The starting design is a helical minibinder of 91 residues, set against 3-methyladenine DNA glycosylase, a DNA repair enzyme from Gammaproteobacteria.

Target sequence: MKTTYKNLYQLAAKNCGGVEHLEASLPRPLSVKQLAALGDDRYLSMMTRCVFRAGFVWRVINNKWPGFEEAFSHFNPLAIAHYSDDKLEELAKDTRIVRNFTKIVSVRHNAMYVLDKQHSHGSFGQFIADWSEDDIVGLWLELKKNGSRLGGNSGPGMLRNMGKDTFILTNDVCHALVNQGLMKKFSPTAQRDLRLVEDVFADLRQQSGRSLSELSRMLAFTV

Starting design: SKFAKLKKYQVKLFKKNGLEKVAKAIDEFPEDMTFEEAKEQVKYLFRNQGYGKFRFESAEVLKELLEKYEDEIDDEQKEFLQDVIEWLESQ

This is the structural model for those sequences.
Amino acid sequence: MKTTYKNLYQLAAKNCGGVEHLEASLPRPLSVKQLAALGDDRYLSMMTRCVFRAGFVWRVINNKWPGFEEAFSHFNPLAIAHYSDDKLEELAKDTRIVRNFTKIVSVRHNAMYVLDKQHSHGSFGQFIADWSEDDIVGLWLELKKNGSRLGGNSGPGMLRNMGKDTFILTNDVCHALVNQGLMKKFSPTAQRDLRLVEDVFADLRQQSGRSLSELSRMLAFTV
Amino acid sequence: SKFAKLKKYQVKLFKKNGLEKVAKAIDEFPEDMTFEEAKEQVKYLFRNQGYGKFRFESAEVLKELLEKYEDEIDDEQKEFLQDVIEWLESQ
């Protein structure tokens, strides 16, 4: 039947080799103040990293990241938003990065997206920081709709890596949700199902006081 | 790097043999990869990214590359190709 937080925690701790190992491995979200203080260039950089990691062993992309930073003007959103089509074509030949033209074009789009939020919210960081974790799937859908290539786990991955509190629907987390009786068979690409998953995490959060990020990782540890 | 030269030959031969999807994936590999990084990425493509259905045809293309470019590649490049061929055929 449906598991409780207490049972989930005990199983995750057992699989991690004990409570101390589990606790050491849990992600800790940043505060609203810390998220707002991160530069918008850092958000654009992380968006880009998550876009380019799709289809790669992540270590391969991570090892090239200093080259990406140089090639993309240290992810200054104003600079990138003003890249000409000729500049984008030059980047498509730049060996310091992965030369995928549609992903390169997405960086300019995402720079413009960051600038739009600067206009409306003071900064992209403030925009992210102010979005309630109670509506985190809403933020996923916002990134998918208004960013470029930030659907699937790329948007949530960027949020997690920047310290925004979110769960992530990896294969392990999806399997755990079903195995623990928290969800029936569901599709992580269906908006209706995402909202049902969000309700499951809200309930676990109410039982525990834990962040979405911690609960997501605990679920992964049960598989 | 020595991988960059090999990458060009691979892309050319995969296209010639009608394996455009494989050629495109390889063309996107960073040119400064070590051979170990490149092996890891190839395994990821064929195991995790749906390229497994091309594994035997891909091994044959790499054997063609070894034969065609024997005088233009060094022992490390040959070893890389042989390791990948062996891995592709063992799956």
């Amino acid at each position: 039947m449906k598991t409780t937080y207490k049972n989930l925690y005990q199983l995750a701790a057992k699989n991690c080799g004990g409570v101390e190992h589990l606790e050491a491995s849990l992600p800790r979200p940043l505060s609203v103040k810390q998220l707002a203080a991160l530069g918008d260039d850092r958000y654009l950089s992380m968006m880009t990293r998550c876009v380019f990691r799709a289809g790669f062993v992540w270590r391969v992309i991570n090892n090239k990241w200093p080259g990406f930073e140089e090639a993309f003007s240290h992810f200054n959103p104003l600079a990138i938003a003003h890249y000409s089509d000729d500049k984008l074509e030059e980047l498509a030949k730049d060996t310091r990065i992965v030369r995928n033209f549609t992903k390169i074009v997405s960086v300019r789009h995402n720079a413009m997206y960051v600038l739009d939020k600067q206009h409306s919210h003071g900064s992209f960081g403030q925009f992210i920081a102010d979005w309630s974790e109670d509506d985190i799937v809403g933020l996923w859908l916002e990134l998918k709709k208004n960013g470029s290539r930030l659907g699937g786990n790329s948007g949530p991955g960027m949020l997690r890596n920047m310290g925004k509190d979110t769960f992530i629907l990896t294969n392990d987390v999806c399997h755990a949700l079903v195995n623990q009786g928290l969800m029936k068979k569901f599709s992580p690409t269906a908006q209706r199902d995402l909202r049902l998953v969000e309700d499951v995490f809200a309930d676990l959060r109410q039982q525990s006081g834990r962040s979405l990020s911690e609960l997501s990782r605990m679920l992964a540890f049960t598989v | 790097s020595k991988f960059a030269k090999l990458k060009k030959y691979q892309v050319k031969l995969f296209k010639k043999n009608g394996l455009e999807k494989v050629a495109k994936a390889i063309d996107e590999f960073p040119e400064d990869m070590t051979f170990e990084e490149a092996k890891e990425q190839v395994k990821y493509l064929f195991r995790n990214q749906g390229y497994g259905k091309f594994r035997f045809e891909s091994a044959e293309v790499l054997k063609e590359l070894l034969e065609k470019y024997e005088d233009e590649i060094d022992d490390e490049q040959k070893e890389f190709l042989q390791d990948v061929i062996e891995w592709l055929e063992s799956q």

The binder's third helix lies across the target's loop at Gly55, Phe56 and Val57, and reaches Arg59 and Asn63 in the adjoining helix. The end of its second helix and the following loop meet the target's Val60, Lys64 and a second loop around Arg99. All structures and changes in binding described here come from computation, without confirmation by measurement. Each design is compared with its parent, the best design so far.

The first design changes glutamate 28 to valine and glutamate 37 to alanine, and is predicted to be very damaging. The binder's Glu28 hydrogen-bonds to the target's Asn100, and its Glu37 to the target's Asn63. Neither replacement side chain can make such a bond, and the model no longer places the binder reliably.

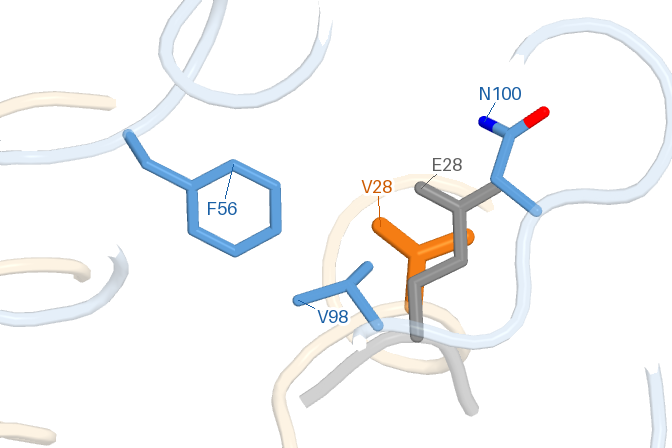
Glutamate 28 to valine near the target's Phe56, Val98 and Asn100, with the old side chain gray, the new one orange and target residues blue. Here and below, any dashes link polar atoms that lie close in one sampled model; only those that persist from model to model count as bonds in the text.

Changing glutamate 28 to alanine and glutamine 49 to asparagine is expected to hurt badly. The binder's Gln49 only grazes the target's Gly55, so losing the hydrogen bond from position 28 is the likelier cause, though no clear pose emerges to check this.

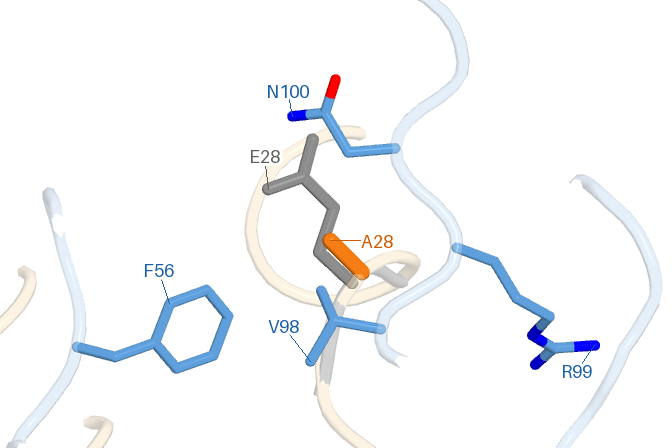
Glutamate 28 to alanine, with the target's Phe56, Val98, Arg99 and Asn100.

Leucine 45 to asparagine, with glutamine 49 to threonine, is predicted to be harmful. Both original residues merely brush the target's Gly55, so contacts say little about why the placement becomes uncertain. A polar replacement for leucine may unsettle the binder's own packing.

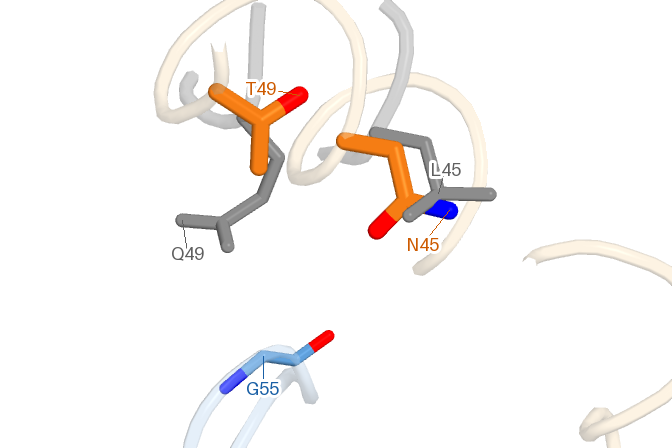
Leucine 45 to asparagine and glutamine 49 to threonine, beside the target's Gly55.

A design with phenylalanine 29 to isoleucine and glutamate 40 to aspartate is expected to be a weaker binder. The parent's Glu40 rests on the target's Val57 and forms a salt bridge with its Arg59, while the binder's Phe29 has only slight contact with the target's Phe56. Aspartate keeps the charge but may lack the reach, although the new pose is too uncertain to tell.

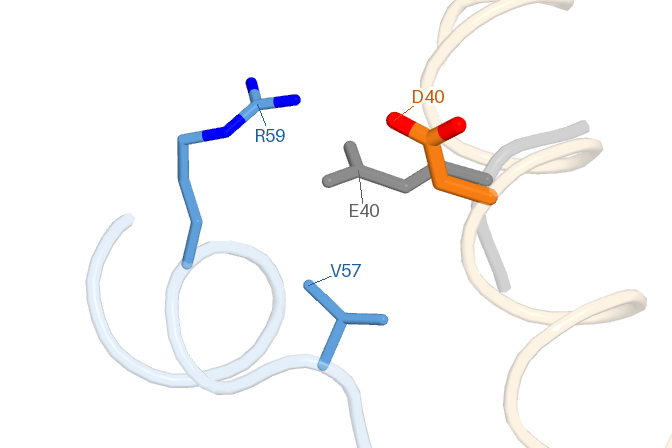
Glutamate 40 to aspartate, with the target's Val57 and Arg59.

Together, glutamate 28 to aspartate and glutamate 40 to tryptophan are expected to reduce affinity sharply, leaving no dependable pose. The shorter acid may fall short of the target's Asn100, and tryptophan offers bulk but no charge to the target's Arg59.

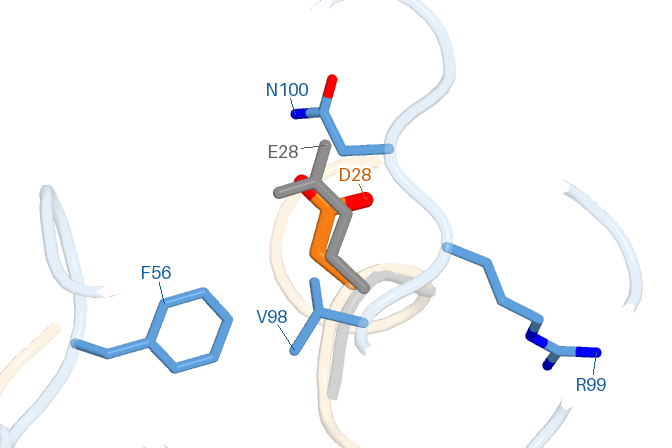
Glutamate 28 to aspartate, laid onto the earlier design's pose, with the target's Phe56, Val98, Arg99 and Asn100.

Lysine 7 to arginine, with glutamine 49 to tryptophan, is predicted to be helpful. The binder's position 7 remains a positive charge near the target's Arg99. Its Trp49, however, lies against the target's Ala54 and Gly55, where glutamine made only glancing contact. Such small residues leave room for a broad ring, which plausibly explains the gain. This design becomes the parent.

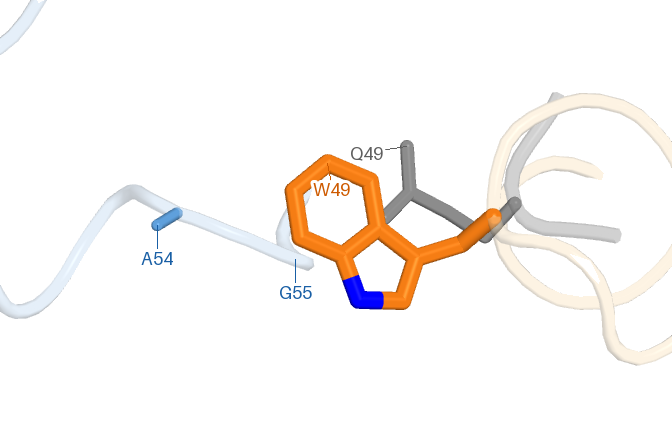
Glutamine 49 to tryptophan, with the target's Ala54 and Gly55.

Changing aspartate 27 to glutamate and aspartate 32 to tyrosine is predicted to be very harmful. The binder's Asp27 bonds to the target's Arg99 through its backbone, which glutamate could also do. Its Asp32 forms a salt bridge with the target's Lys64, which tyrosine cannot, and that may be why the binder finds no settled position.

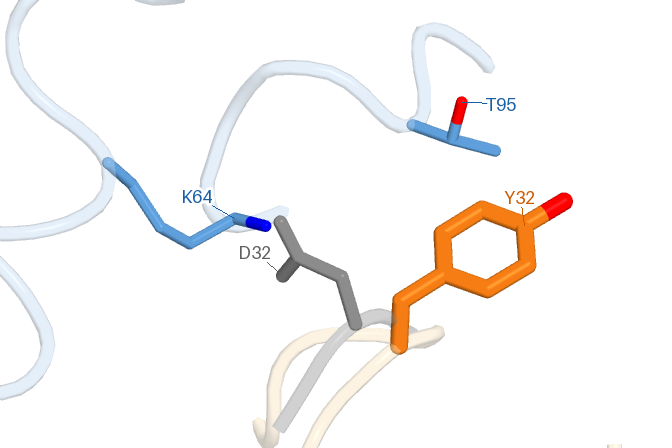
Aspartate 32 to tyrosine, with the target's Lys64 and Thr95.

Tryptophan 49 to asparagine, with serine 58 to threonine, is expected to hurt. The binder's Asn49 loses the target's Ala54 and scarcely reaches Gly55. The binder's position 58 has no lasting target contact either way, which points to the missing ring.

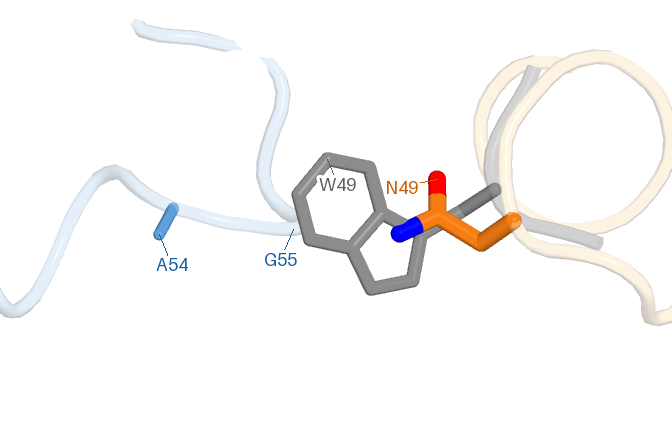
Tryptophan 49 to asparagine, with the target's Ala54 and Gly55.

Tryptophan 49 to phenylalanine and valine 84 to alanine are jointly expected to reduce affinity. Phenylalanine still covers the target's Gly55 but not Ala54, suggesting that ring size matters. The binder's position 84 makes no regular contact with the target, though shrinking it could affect the fold.

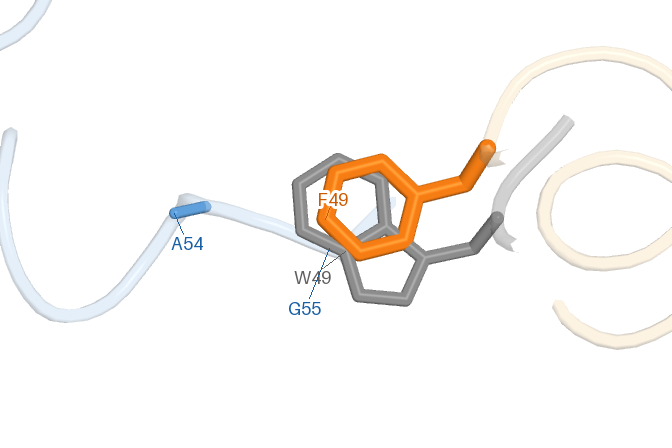
Tryptophan 49 to phenylalanine, with the target's Ala54 and Gly55.

Glutamine 10 to methionine, with phenylalanine 54 to tyrosine, is predicted to be advantageous. Neither binder position consistently touches the target before or after, so contacts do not explain the result. Both substitutions carry forward in the new parent.

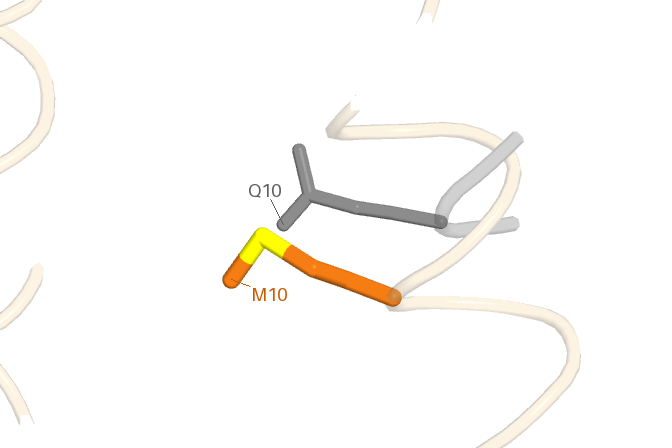
Glutamine 10 to methionine, with no target residue close enough to be drawn.

Changing arginine 7 to glutamine and proline 30 to aspartate is expected to give a much weaker binder, with no clear placement. Removing the positive charge near the target's Arg99 ought to ease repulsion. But the binder's Pro30 nestles against the target's Val60, Lys64 and Val98, and aspartate probably suits this largely nonpolar spot poorly.

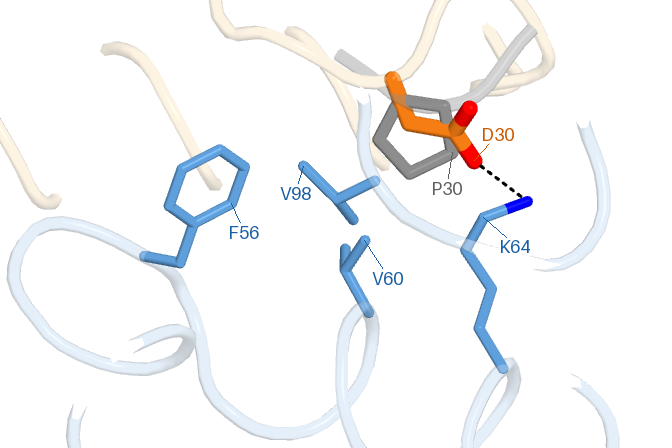
Proline 30 to aspartate, with the target's Phe56, Val60, Lys64 and Val98.

Phenylalanine 29 to tryptophan, with aspartate 32 to glutamate, is expected to enhance affinity greatly. Where phenylalanine had no persistent contact, the binder's Trp29 presses against the target's Phe56 and bonds through its backbone to the target's Arg99. Binder position 32 trades its salt bridge with the target's Lys64 for a backbone hydrogen bond to the same residue.

The neighbors shift too. The binder's Glu28 gains packing against the target's Phe56 and Val98 while losing it against Asn100, and its Pro30 and Met33 ease off the target's Val60. The whole loop seems to reseat, so neither substitution can take sole credit. Both pass into the new parent.

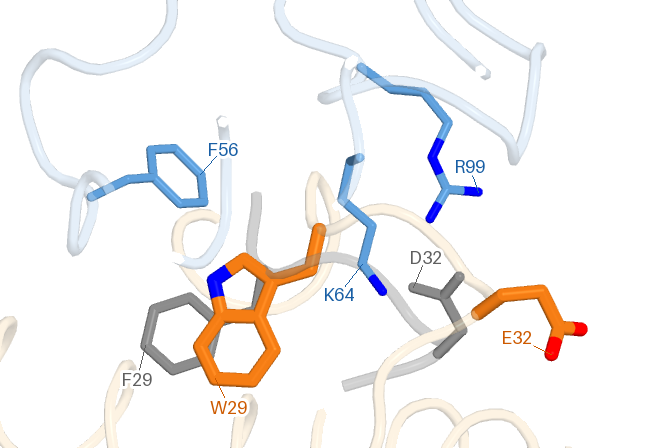
Phenylalanine 29 to tryptophan and aspartate 32 to glutamate, with the target's Phe56, Lys64 and Arg99.

Glutamate 28 to lysine, with glutamate 32 back to aspartate, is predicted to be severely damaging. The parent's Glu28 lies against the target's Phe56, Val98 and Arg99, shares a backbone hydrogen bond with that arginine and still bonds to Asn100. Lysine would put a positive charge beside the arginine, while aspartate may alter the loop's hold on the target's Lys64. No reliable pose remains.

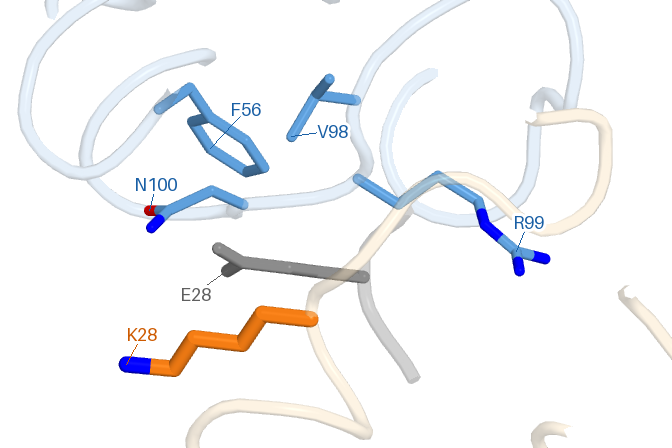
Glutamate 28 to lysine, with the target's Phe56, Val98, Arg99 and Asn100.

Changing glutamate 31 to leucine and glutamine 41 to histidine is expected to hurt greatly, and the binder's position becomes unclear. Its Glu31 touches the target's Thr95 and pairs with it backbone to backbone. Its Gln41 sits against the target's Phe56 and hydrogen-bonds to the backbone of Gly55 and Val57, a geometry that histidine's rigid ring may not reproduce.

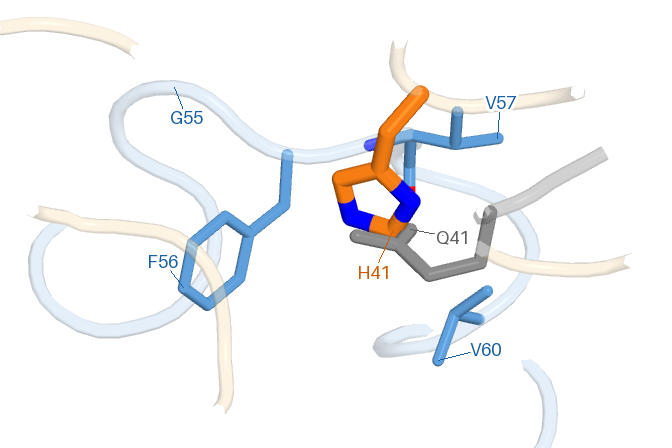
Glutamine 41 to histidine, with the target's Gly55, Phe56, Val57 and Val60.

Proline 30 to isoleucine, with tyrosine 44 to leucine, is predicted to be highly harmful. The parent's Pro30 now fits against the target's Lys64, Ile97 and Val98, and its Tyr44 spans the target's Gly55, Phe56 and Val57. Both replacements are hydrophobic, yet the model cannot settle on a pose, suggesting that shape matters at one or both sites.

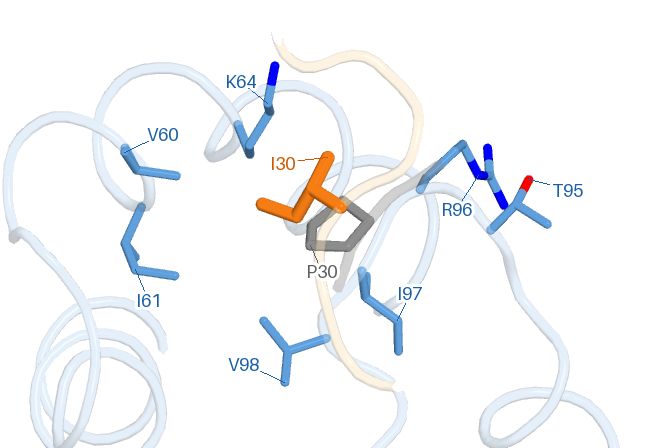
Proline 30 to isoleucine, laid onto the earlier design's pose, with the target's Val60, Ile61, Lys64 and Thr95 through Val98.

A design with proline 30 to glutamate and tyrosine 44 to phenylalanine is expected to be a far weaker binder, again without a trustworthy pose. Phenylalanine keeps the ring, so losing proline's compact fit and backbone restraint is a plausible cause. A role for the tyrosine hydroxyl cannot be excluded.

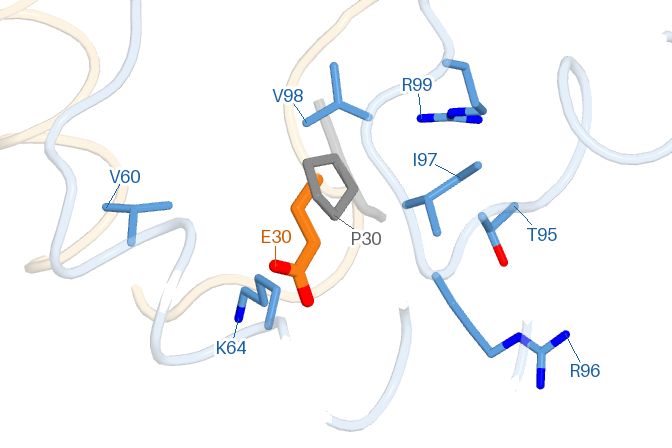
Proline 30 to glutamate, laid onto the earlier design's pose, with the target's Val60, Lys64 and Thr95 through Arg99.

Methionine 33 to tyrosine and tyrosine 44 to methionine are together predicted to be very damaging. The binder's Met33 only skims the target's Val60 and Lys64, where a ring might crowd the loop. At position 44, a flexible chain replaces the flat surface covering the target's Gly55 through Val57. The uncertain pose leaves either explanation open.

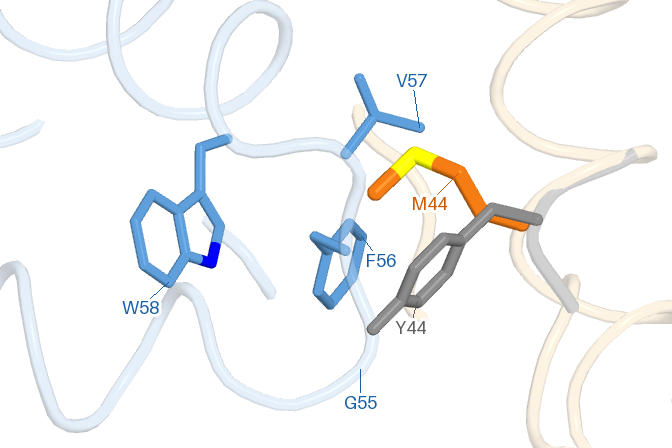
Tyrosine 44 to methionine, laid onto the earlier design's pose, with the target's Gly55, Phe56, Val57 and Trp58.

Glutamate 28 to aspartate, with glutamate 40 to isoleucine, is expected to reduce affinity steeply, and the placement is unresolved. Isoleucine cannot form the salt bridge with the target's Arg59, and aspartate may be too short both to pack against the target's Phe56 and Val98 and to reach Asn100.

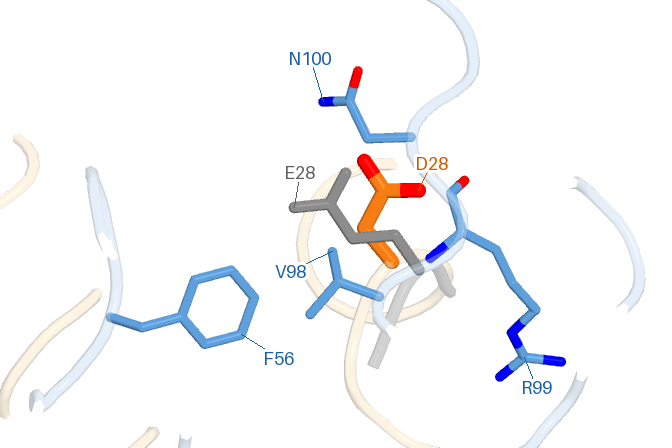
Glutamate 28 to aspartate, laid onto the earlier design's pose, with the target's Phe56, Val98, Arg99 and Asn100.

The best design overall is the one that introduced Trp29 and Glu32, and it also carries Arg7, Met10, Trp49 and Tyr54. It has a confidently modelled interface and is expected to be a much stronger binder than the starting design.

Final design: SKFAKLRKYMVKLFKKNGLEKVAKAIDEWPEEMTFEEAKEQVKYLFRNWGYGKYRFESAEVLKELLEKYEDEIDDEQKEFLQDVIEWLESQ

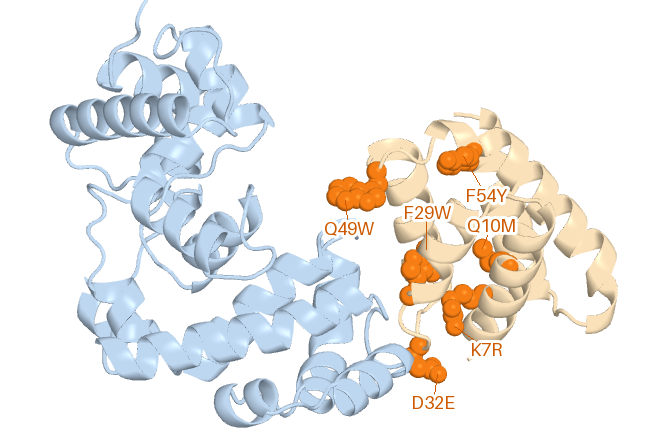
The final complex, with the target pale blue, the binder pale orange and side chains that differ from the start as orange spheres.

The predictions favor a binder that covers the target's Ala54 through Val57 with large aromatic side chains: tryptophan at 49 over Ala54 and Gly55, tyrosine at 44 along the loop, and tryptophan at 29 against Phe56. Glutamine at 41 bonds to that loop's backbone, and proline at 30 fits beside the target's Ile97 and Val98. Around these, the predictions favor glutamates: 28 for the target's Asn100, 40 for Arg59, 37 for Asn63 and Lys64, and 32 alongside Trp29.

They disfavor shortening or removing the acids at binder positions 28 and 40, placing a positive charge at 28, shrinking the ring at 49, and replacing the binder's Pro30, Gln41 or Tyr44. Because every substitution was tested with a partner, these preferences are inferences, best supported where several designs agree.